# A minibinder against a CGCGG family RiPP protein

The target was a CGCGG family rSAM-modified RiPP protein from Bacillaceae.

Target sequence: MKQDQSWSASLEHGEYAHDQALVIQHSIEAVDETATGTYVNLVTPNEFGNPEEYLTEVLIEKFGSSINVQYKDECGCGGHVLRVYK

Starting binder: PPSPKEAYRAFREFAFEEQRRRAEALGRPGPAAVGQTREDQEEAFRIFRERYGGEIPEEAFRFIEREIRLL

Backbone model:
Amino acid sequence: MKQDQSWSASLEHGEYAHDQALVIQHSIEAVDETATGTYVNLVTPNEFGNPEEYLTEVLIEKFGSSINVQYKDECGCGGHVLRVYK
Amino acid sequence: PPSPKEAYRAFREFAFEEQRRRAEALGRPGPAAVGQTREDQEEAFRIFRERYGGEIPEEAFRFIEREIRLL
Repeated sequence: MKQDQSWSASLEHGEYAHDQALVIQHSIEAVDETATGTYVNLVTPNEFGNPEEYLTEVLIEKFGSSINVQYKDECGCGGHVLRVYK
Repeated sequence: PPSPKEAYRAFREFAFEEQRRRAEALGRPGPAAVGQTREDQEEAFRIFRERYGGEIPEEAFRFIEREIRLL
């Protein structure tokens, strides 16, 4: 596990803004790389709206009760923050 | 001059590109390569502020600093 501190995955820029499947794929990878007892902020593109509508269900299906997912509203950066506690 | 939110978006893009460039140099794949801890973001912020200090209002820098602490 590379991340032993809480961290943010920047999924709101570049190719992510045009490829929702990639956002989902890399969100799964980011959560997988997050150490137990820490969290990751998944910062998602504004273009896709609220990540709870497309991302939360996928993460819960994949990781089950090992995670807790909390939407943190729009951030000042023009993206959405979905926090995943592991 | 950019608004605080516009400056923060620019900072996020700056930090993302810095992290991507570093990850390519180290041969690291995946989202961890473009991810940042708070400490990483604070370091990127120091560089950003030094580079753009005459172009971006101080109130915008204070906004960015506050946003980093919330993540």

All structures and effects reported here came from computational prediction, and none was measured.

## The C-terminus, first helix and adjoining loop

The first step combined R20F, R28Q and L71Q. Binder R20 grazed target E15, R28 had no lasting partner, and L71 rested on target V81 with a backbone hydrogen bond to Y39. Binding was expected to decrease relative to the starting design, which remained the incumbent. Q71 gained hydrogen bonds to target S8 and N41, which apparently did not offset losses that included the V81 packing and binder L70's bond to target R83.

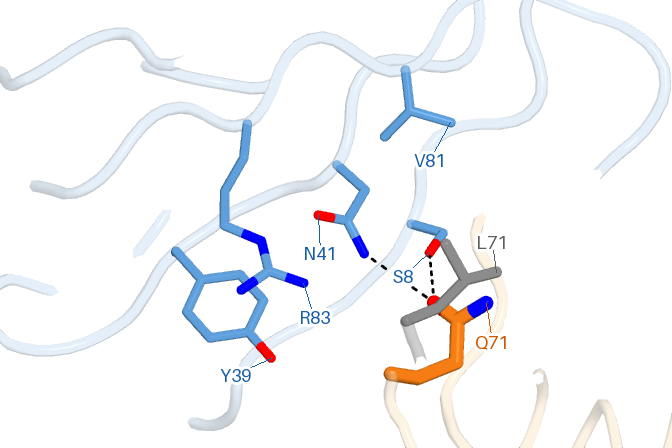
L71Q is shown with target S8, Y39, N41 and V81, the old side chain in gray, the new in orange and target residues in blue. Dashes in these pictures mark polar contacts in a single prediction; some don't hold up in repeat predictions, and the text doesn't count them.

The next step paired K5H with R12N. Binder K5 skimmed target G76, while R12 hydrogen-bonded to target S10, formed a salt bridge with E12 and lay against V43 and C77. All told, the variant was predicted to bind more weakly. H5 settled on target G76, but the short, neutral asparagine probably could not replace arginine's reach and charge.

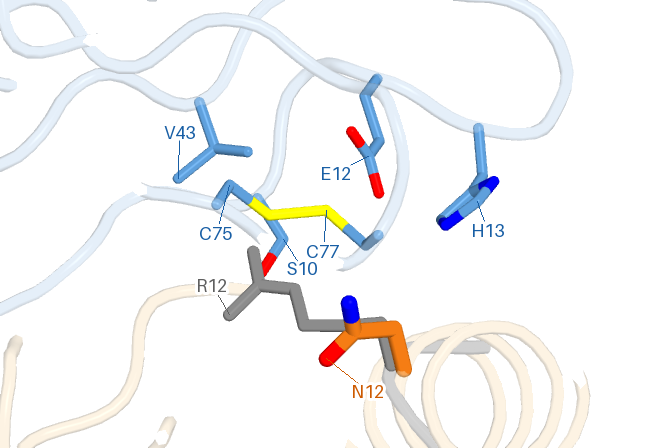
R12N is shown with target S10, E12, V43 and C77.

E13M, A32W and T37V altered residues that respectively met target H13, brushed K2, W7 and E33, and leaned on Q5. Recognition of the target was predicted to deteriorate. W32 lay against target Q3, W7 and E33, but binder R12 left target V43 and L71 left target V81, suggesting that local gains came at a cost elsewhere.

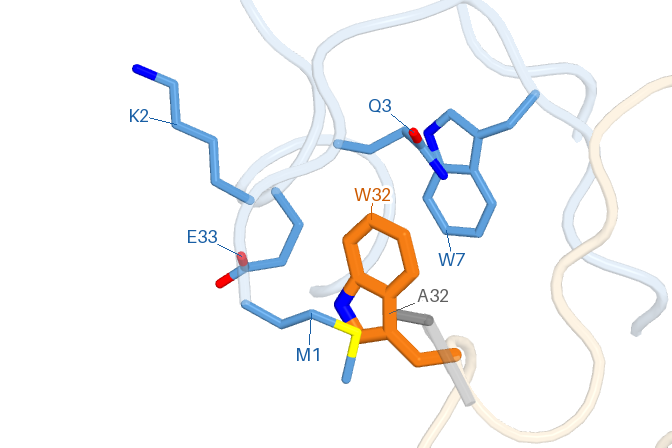
A32W is shown with target Q3, W7 and E33.

E13K, A32E and E67Q changed the charges beside target H13, W7 and G76, respectively. Predicted affinity fell sharply. No reliable pose emerged, so contacts could not explain the loss.

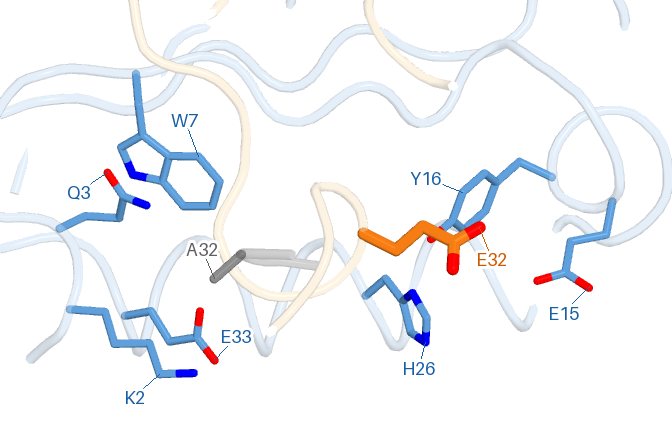
A32E is overlaid on the earlier pose, near target K2, W7 and E33.

K5Q and A32S, at light contacts with target G76 and W7, accompanied R12E at the salt bridge. This was likely a poorer binder than the incumbent. Its placement was uncertain, although repulsion between the new glutamate and target E12 was a plausible cause.

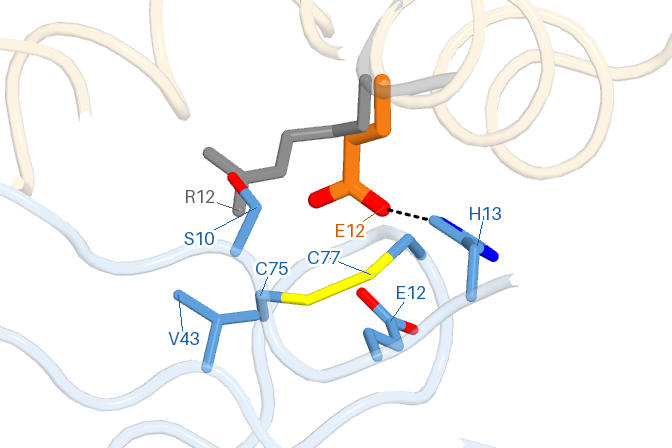
R12E is shown with target S10, E12 and V43.

R12E then appeared with V34A and F63Y; binder V34 had brushed target S10 and Y16, and F63 had rested on target G76. Binding was expected to decrease greatly. Again no dependable pose formed, consistent with a need for R12, though no step changed it alone.

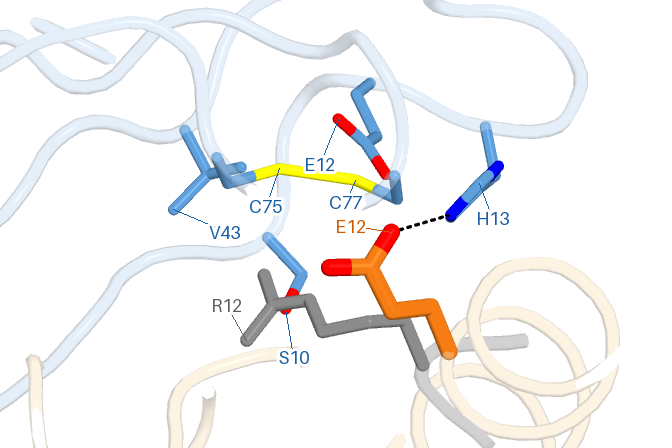
R12E is shown with target E12, H13 and C77.

E13L, Q36M and E67Q came next. Binder E13 lay on target H13, Q36 shared a backbone hydrogen bond with target S8, and E67 grazed target G76. The variant was predicted to bind more strongly and became the incumbent. L13 and M36 retained those contacts and Q67 brushed target E74, while binder Y8 and R12 lost packing on target G76 and C77, respectively. Leucine may have suited the histidine ring, but its contribution was not isolated.

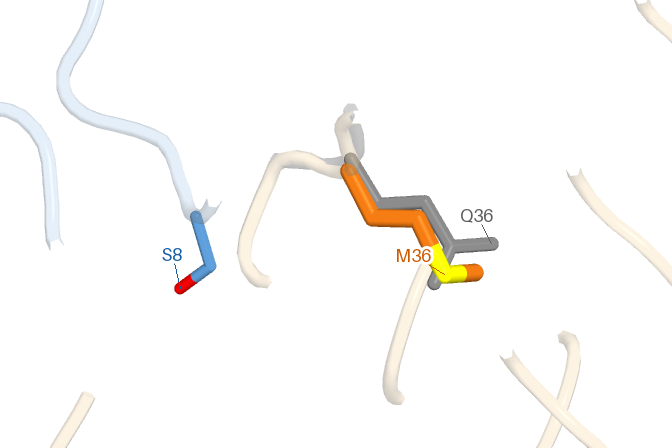
Q36M is shown with target S8.

## The loop along the target strand and its flanking helices

Of the residues altered by E24A, A32S and I64V, only A32 reached the target, lightly at W7. Recognition was predicted to improve, and all three edits were carried forward. S32 merely skimmed target E33, but binder V34 gained a backbone bond to target S10 and packing on Y16, and L13 gained a backbone bond to target H13. The benefit may have come indirectly, through better seating of the loop.

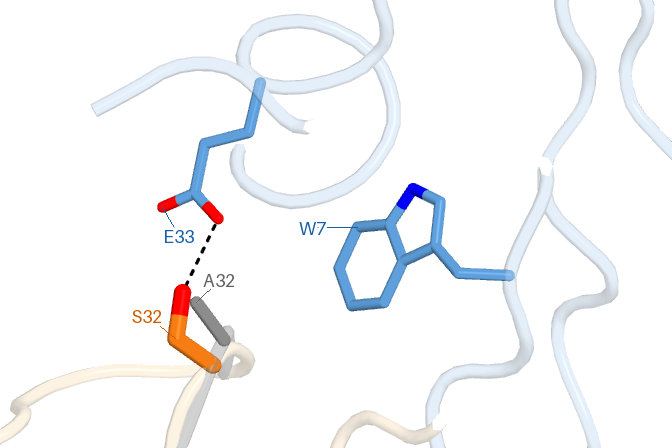
A32S is shown with target W7 and E33.

L13E, V34A and G35A replaced the leucine on target H13, the valine on S10 and Y16, and a glycine skirting target W7 to A9. Computed affinity dropped steeply. Binder E13 still met target H13 and A35 met W7, but A34 had no stable contact. Losing the valine's bulk or the glycine's flexibility may have loosened the loop from the strand.

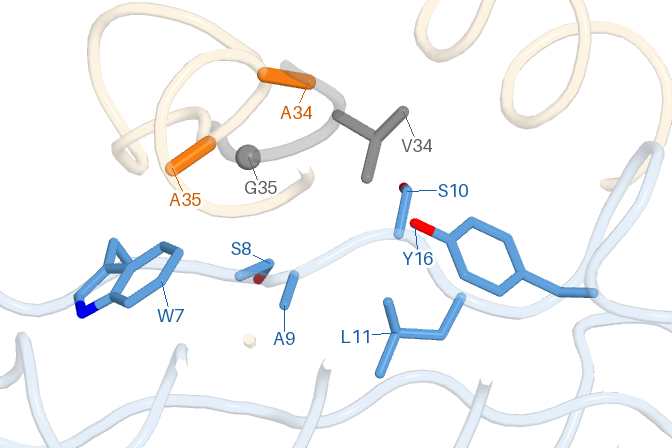
V34A and G35A are shown with target W7, S10 and Y16.

F16G removed a ring lying on target H13, G14 and Y16, while F63W enlarged one on C77. The result was likely a weaker binder than the incumbent. G16 only grazed target S10, W63 disengaged, and the binder shifted. New polar contacts, including a salt bridge from binder R28 to target E33, seemingly could not replace the aromatic packing.

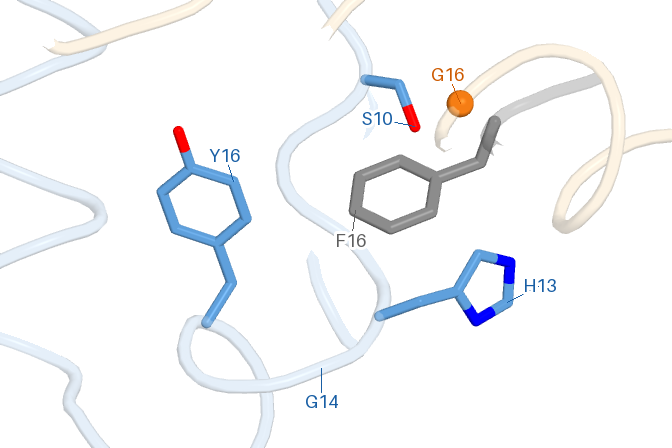
F16G is shown with target H13, G14 and Y16.

Y8Q, P31Q and V34Y followed. Binder Y8 had rested on target C77 and G78, P31 on the target helix at H26, E29 and A30, and V34 on target S10 and Y16. Binding was expected to decrease markedly. Q8 still reached target C77, but Q31 lost the helix and Y34 only brushed target W7 and E33. With alanine also losing contact there, position 34 appeared to favor valine's size.

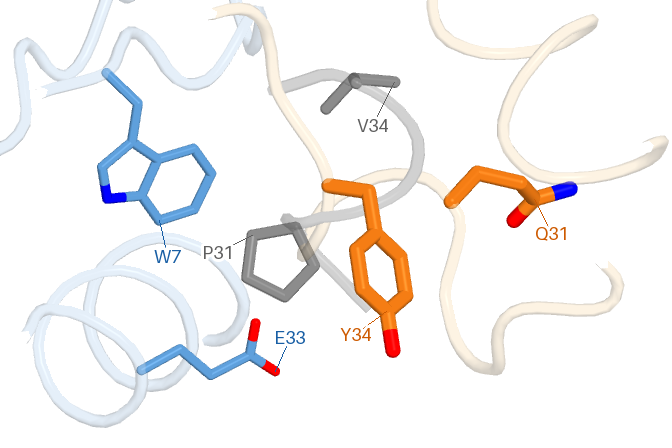
V34Y and P31Q are shown with target W7 and E33, the old binder overlaid on the new pose.

Y8S, R9L and T37L altered the tyrosine on target C77 and G78, an arginine grazing H13, N46 and C77, and the threonine on target Q5. Overall, the variant was predicted to bind far more weakly. It could not be placed reliably, leaving the cause unresolved.

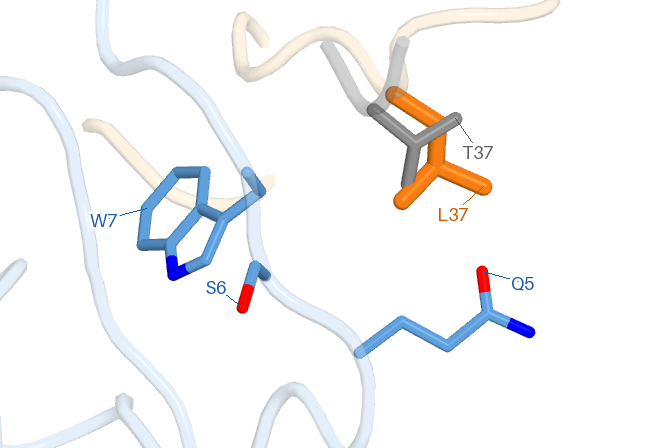
T37L is shown with target Q5, S6 and W7.

P29T, S32A and Q41L were peripheral: binder P29 had no lasting partner, while S32 and Q41 skimmed target E33 and S8. Recognition was predicted to improve, making this the incumbent. The light contacts persisted, and binder R12 gained packing on target E12, although the bonds from R12 to target S10 and from L13 to target H13 disappeared. These exchanges offered no clear explanation.

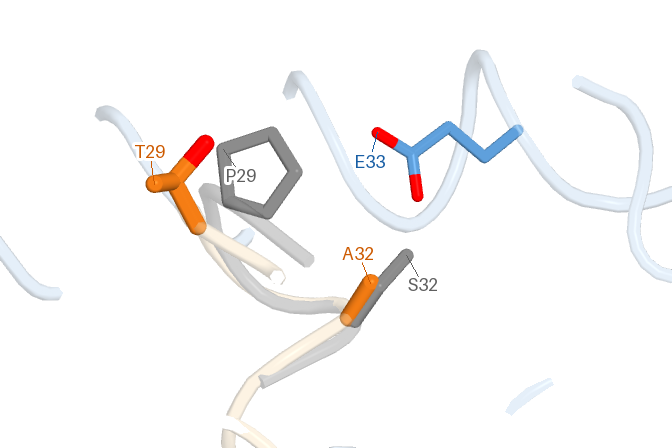
S32A and P29T are shown with target E33.

## The helical faces and interface margins

K5F and G30Q replaced a lysine on target C77 and a glycine lightly touching target Y16, H26 and E29. Modelled affinity fell substantially. F5 kept its contact, but Q30 made none and neighbouring P31 lost target H26 and E29. Glycine may have permitted the turn that presented the proline to that helix.

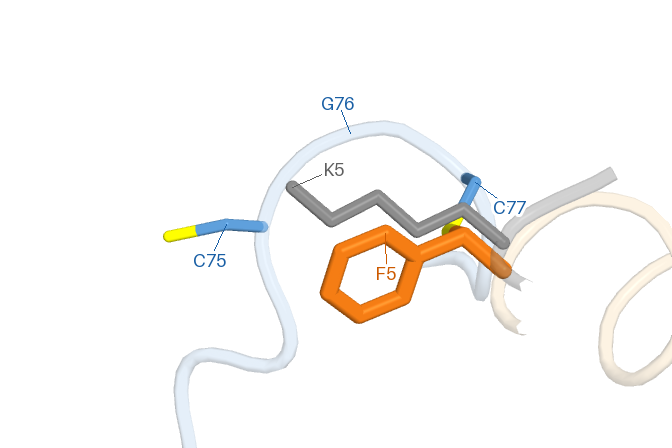
K5F is shown with target C75, G76 and C77.

L13E recurred with R20K and I47L. Binder L13 lay on target H13, R20 formed a salt bridge with target E15, and I47 had no stable partner. This was likely a much poorer binder. E13 scarcely reached the histidine and K20 lost the bridge, suggesting that positive charge alone was insufficient at position 20.

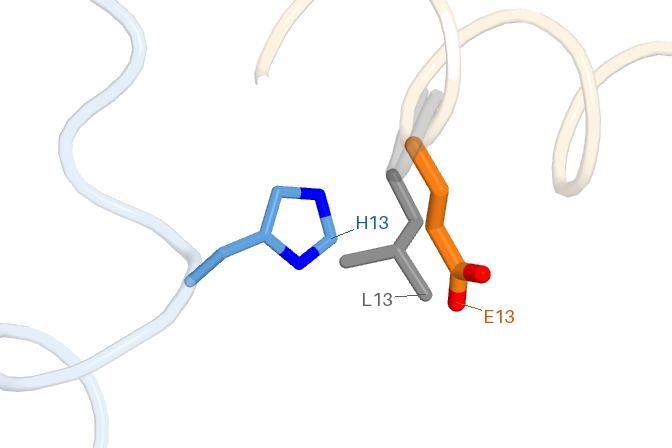
L13E is shown with target H13.

Q19A and E42L changed residues in the first and second helices that made no sustained target contact. Binding was expected to increase, and both edits were retained. Neither new residue engaged the target, so contacts did not explain the gain; these helix-favoring side chains may have steadied the binder's fold.

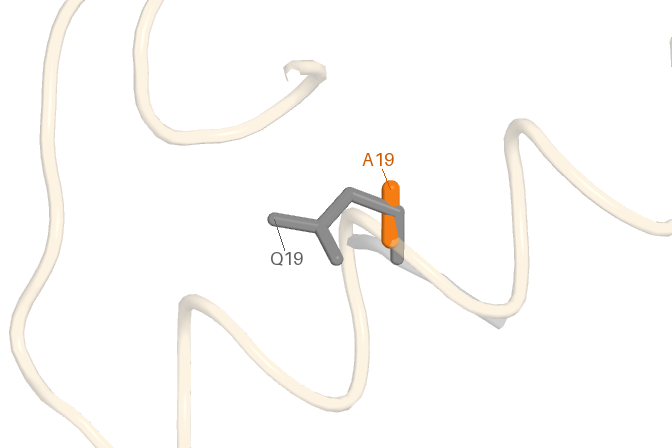
Q19A is shown with no target residue close enough to draw.

Y8F, A32K and M36V altered residues resting on target C77, resting on M1 and backbone-bonded to S8, respectively. Taken together, they were predicted to weaken binding greatly. F8 and V36 kept their contacts, and K32 bonded to the backbone of target M1 and met E33, but binder R12 left target V43. As with tryptophan, a large residue at position 32 may have disturbed the wider fit.

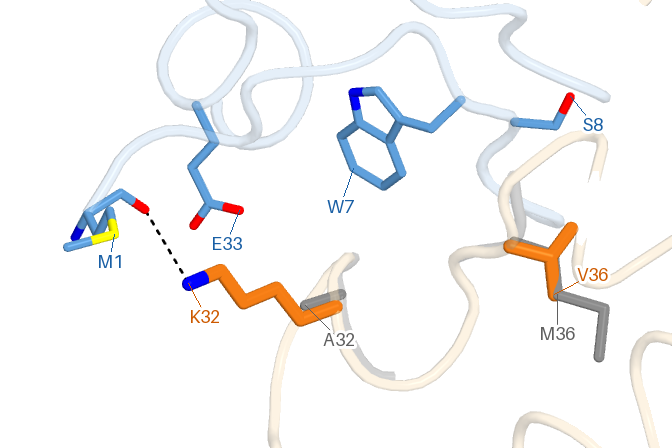
A32K and M36V are shown with target M1, S8 and E33.

Y8A, R9A and L71D changed residues that respectively lay on target C77, grazed G78 and made a backbone bond to Y39. Predicted affinity declined steeply. Neither alanine held a contact, D71 only brushed target Y39, and the binder shifted, losing the packing of R12 and L13. Weakening both ends of the interface probably allowed this movement.

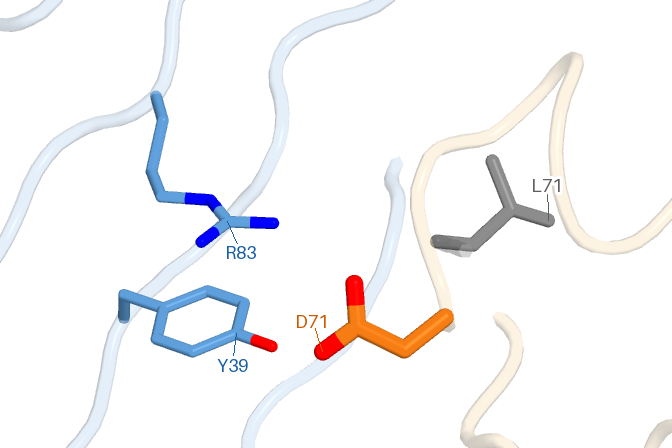
L71D is shown with target Y39 and R83, the old binder overlaid on the new pose.

## The whole interface

The best design was the incumbent established by Q19A and E42L. It also carried E13L, E24A, P29T, Q36M, Q41L, I64V and E67Q, with position 32 restored to alanine. Its interface was modelled confidently, and it was predicted to bind far better than the starting design.

Final binder: PPSPKEAYRAFRLFAFEEARRRAAALGRTGPAAVGMTREDLLEAFRIFRERYGGEIPEEAFRFVERQIRLL

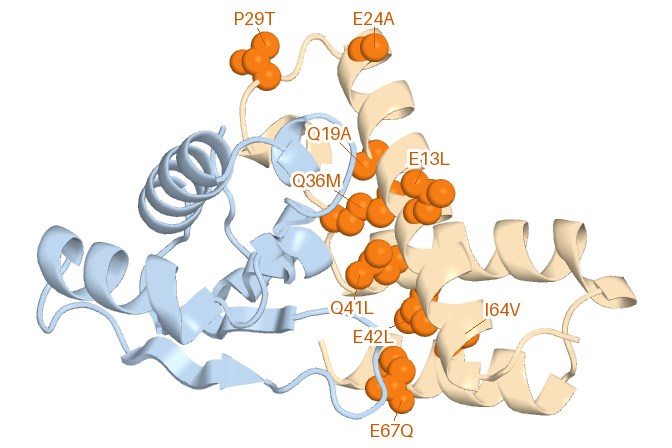
The final complex is shown with the target in pale blue, the binder in pale orange and side chains differing from the start as orange spheres.

Because edits always came in groups, preferences at single positions remained inferences. On the binder's first helix, the predictions favored tyrosine at 8 against target C77, arginines at 12 and 20 opposite target E12 and E15, and leucine at 13 with phenylalanine at 16 around target H13 and Y16. In the loop, they favored proline at 31 against the target helix, a small residue at 32, glycines at 30 and 35, and V34 and M36 pairing through their backbones with target S10 and S8. The terminal leucines supplied backbone bonds to target R83 and Y39.

The predictions disfavored variants that shortened R12 or reversed its charge, stripped the rings from 8 or 16, returned glutamate to 13, enlarged 30 or 32, resized V34 or made 71 polar. Every predicted gain left the main contacts largely in place and included an exchange of a polar side chain for a nonpolar one, often at or beyond the edge of the interface.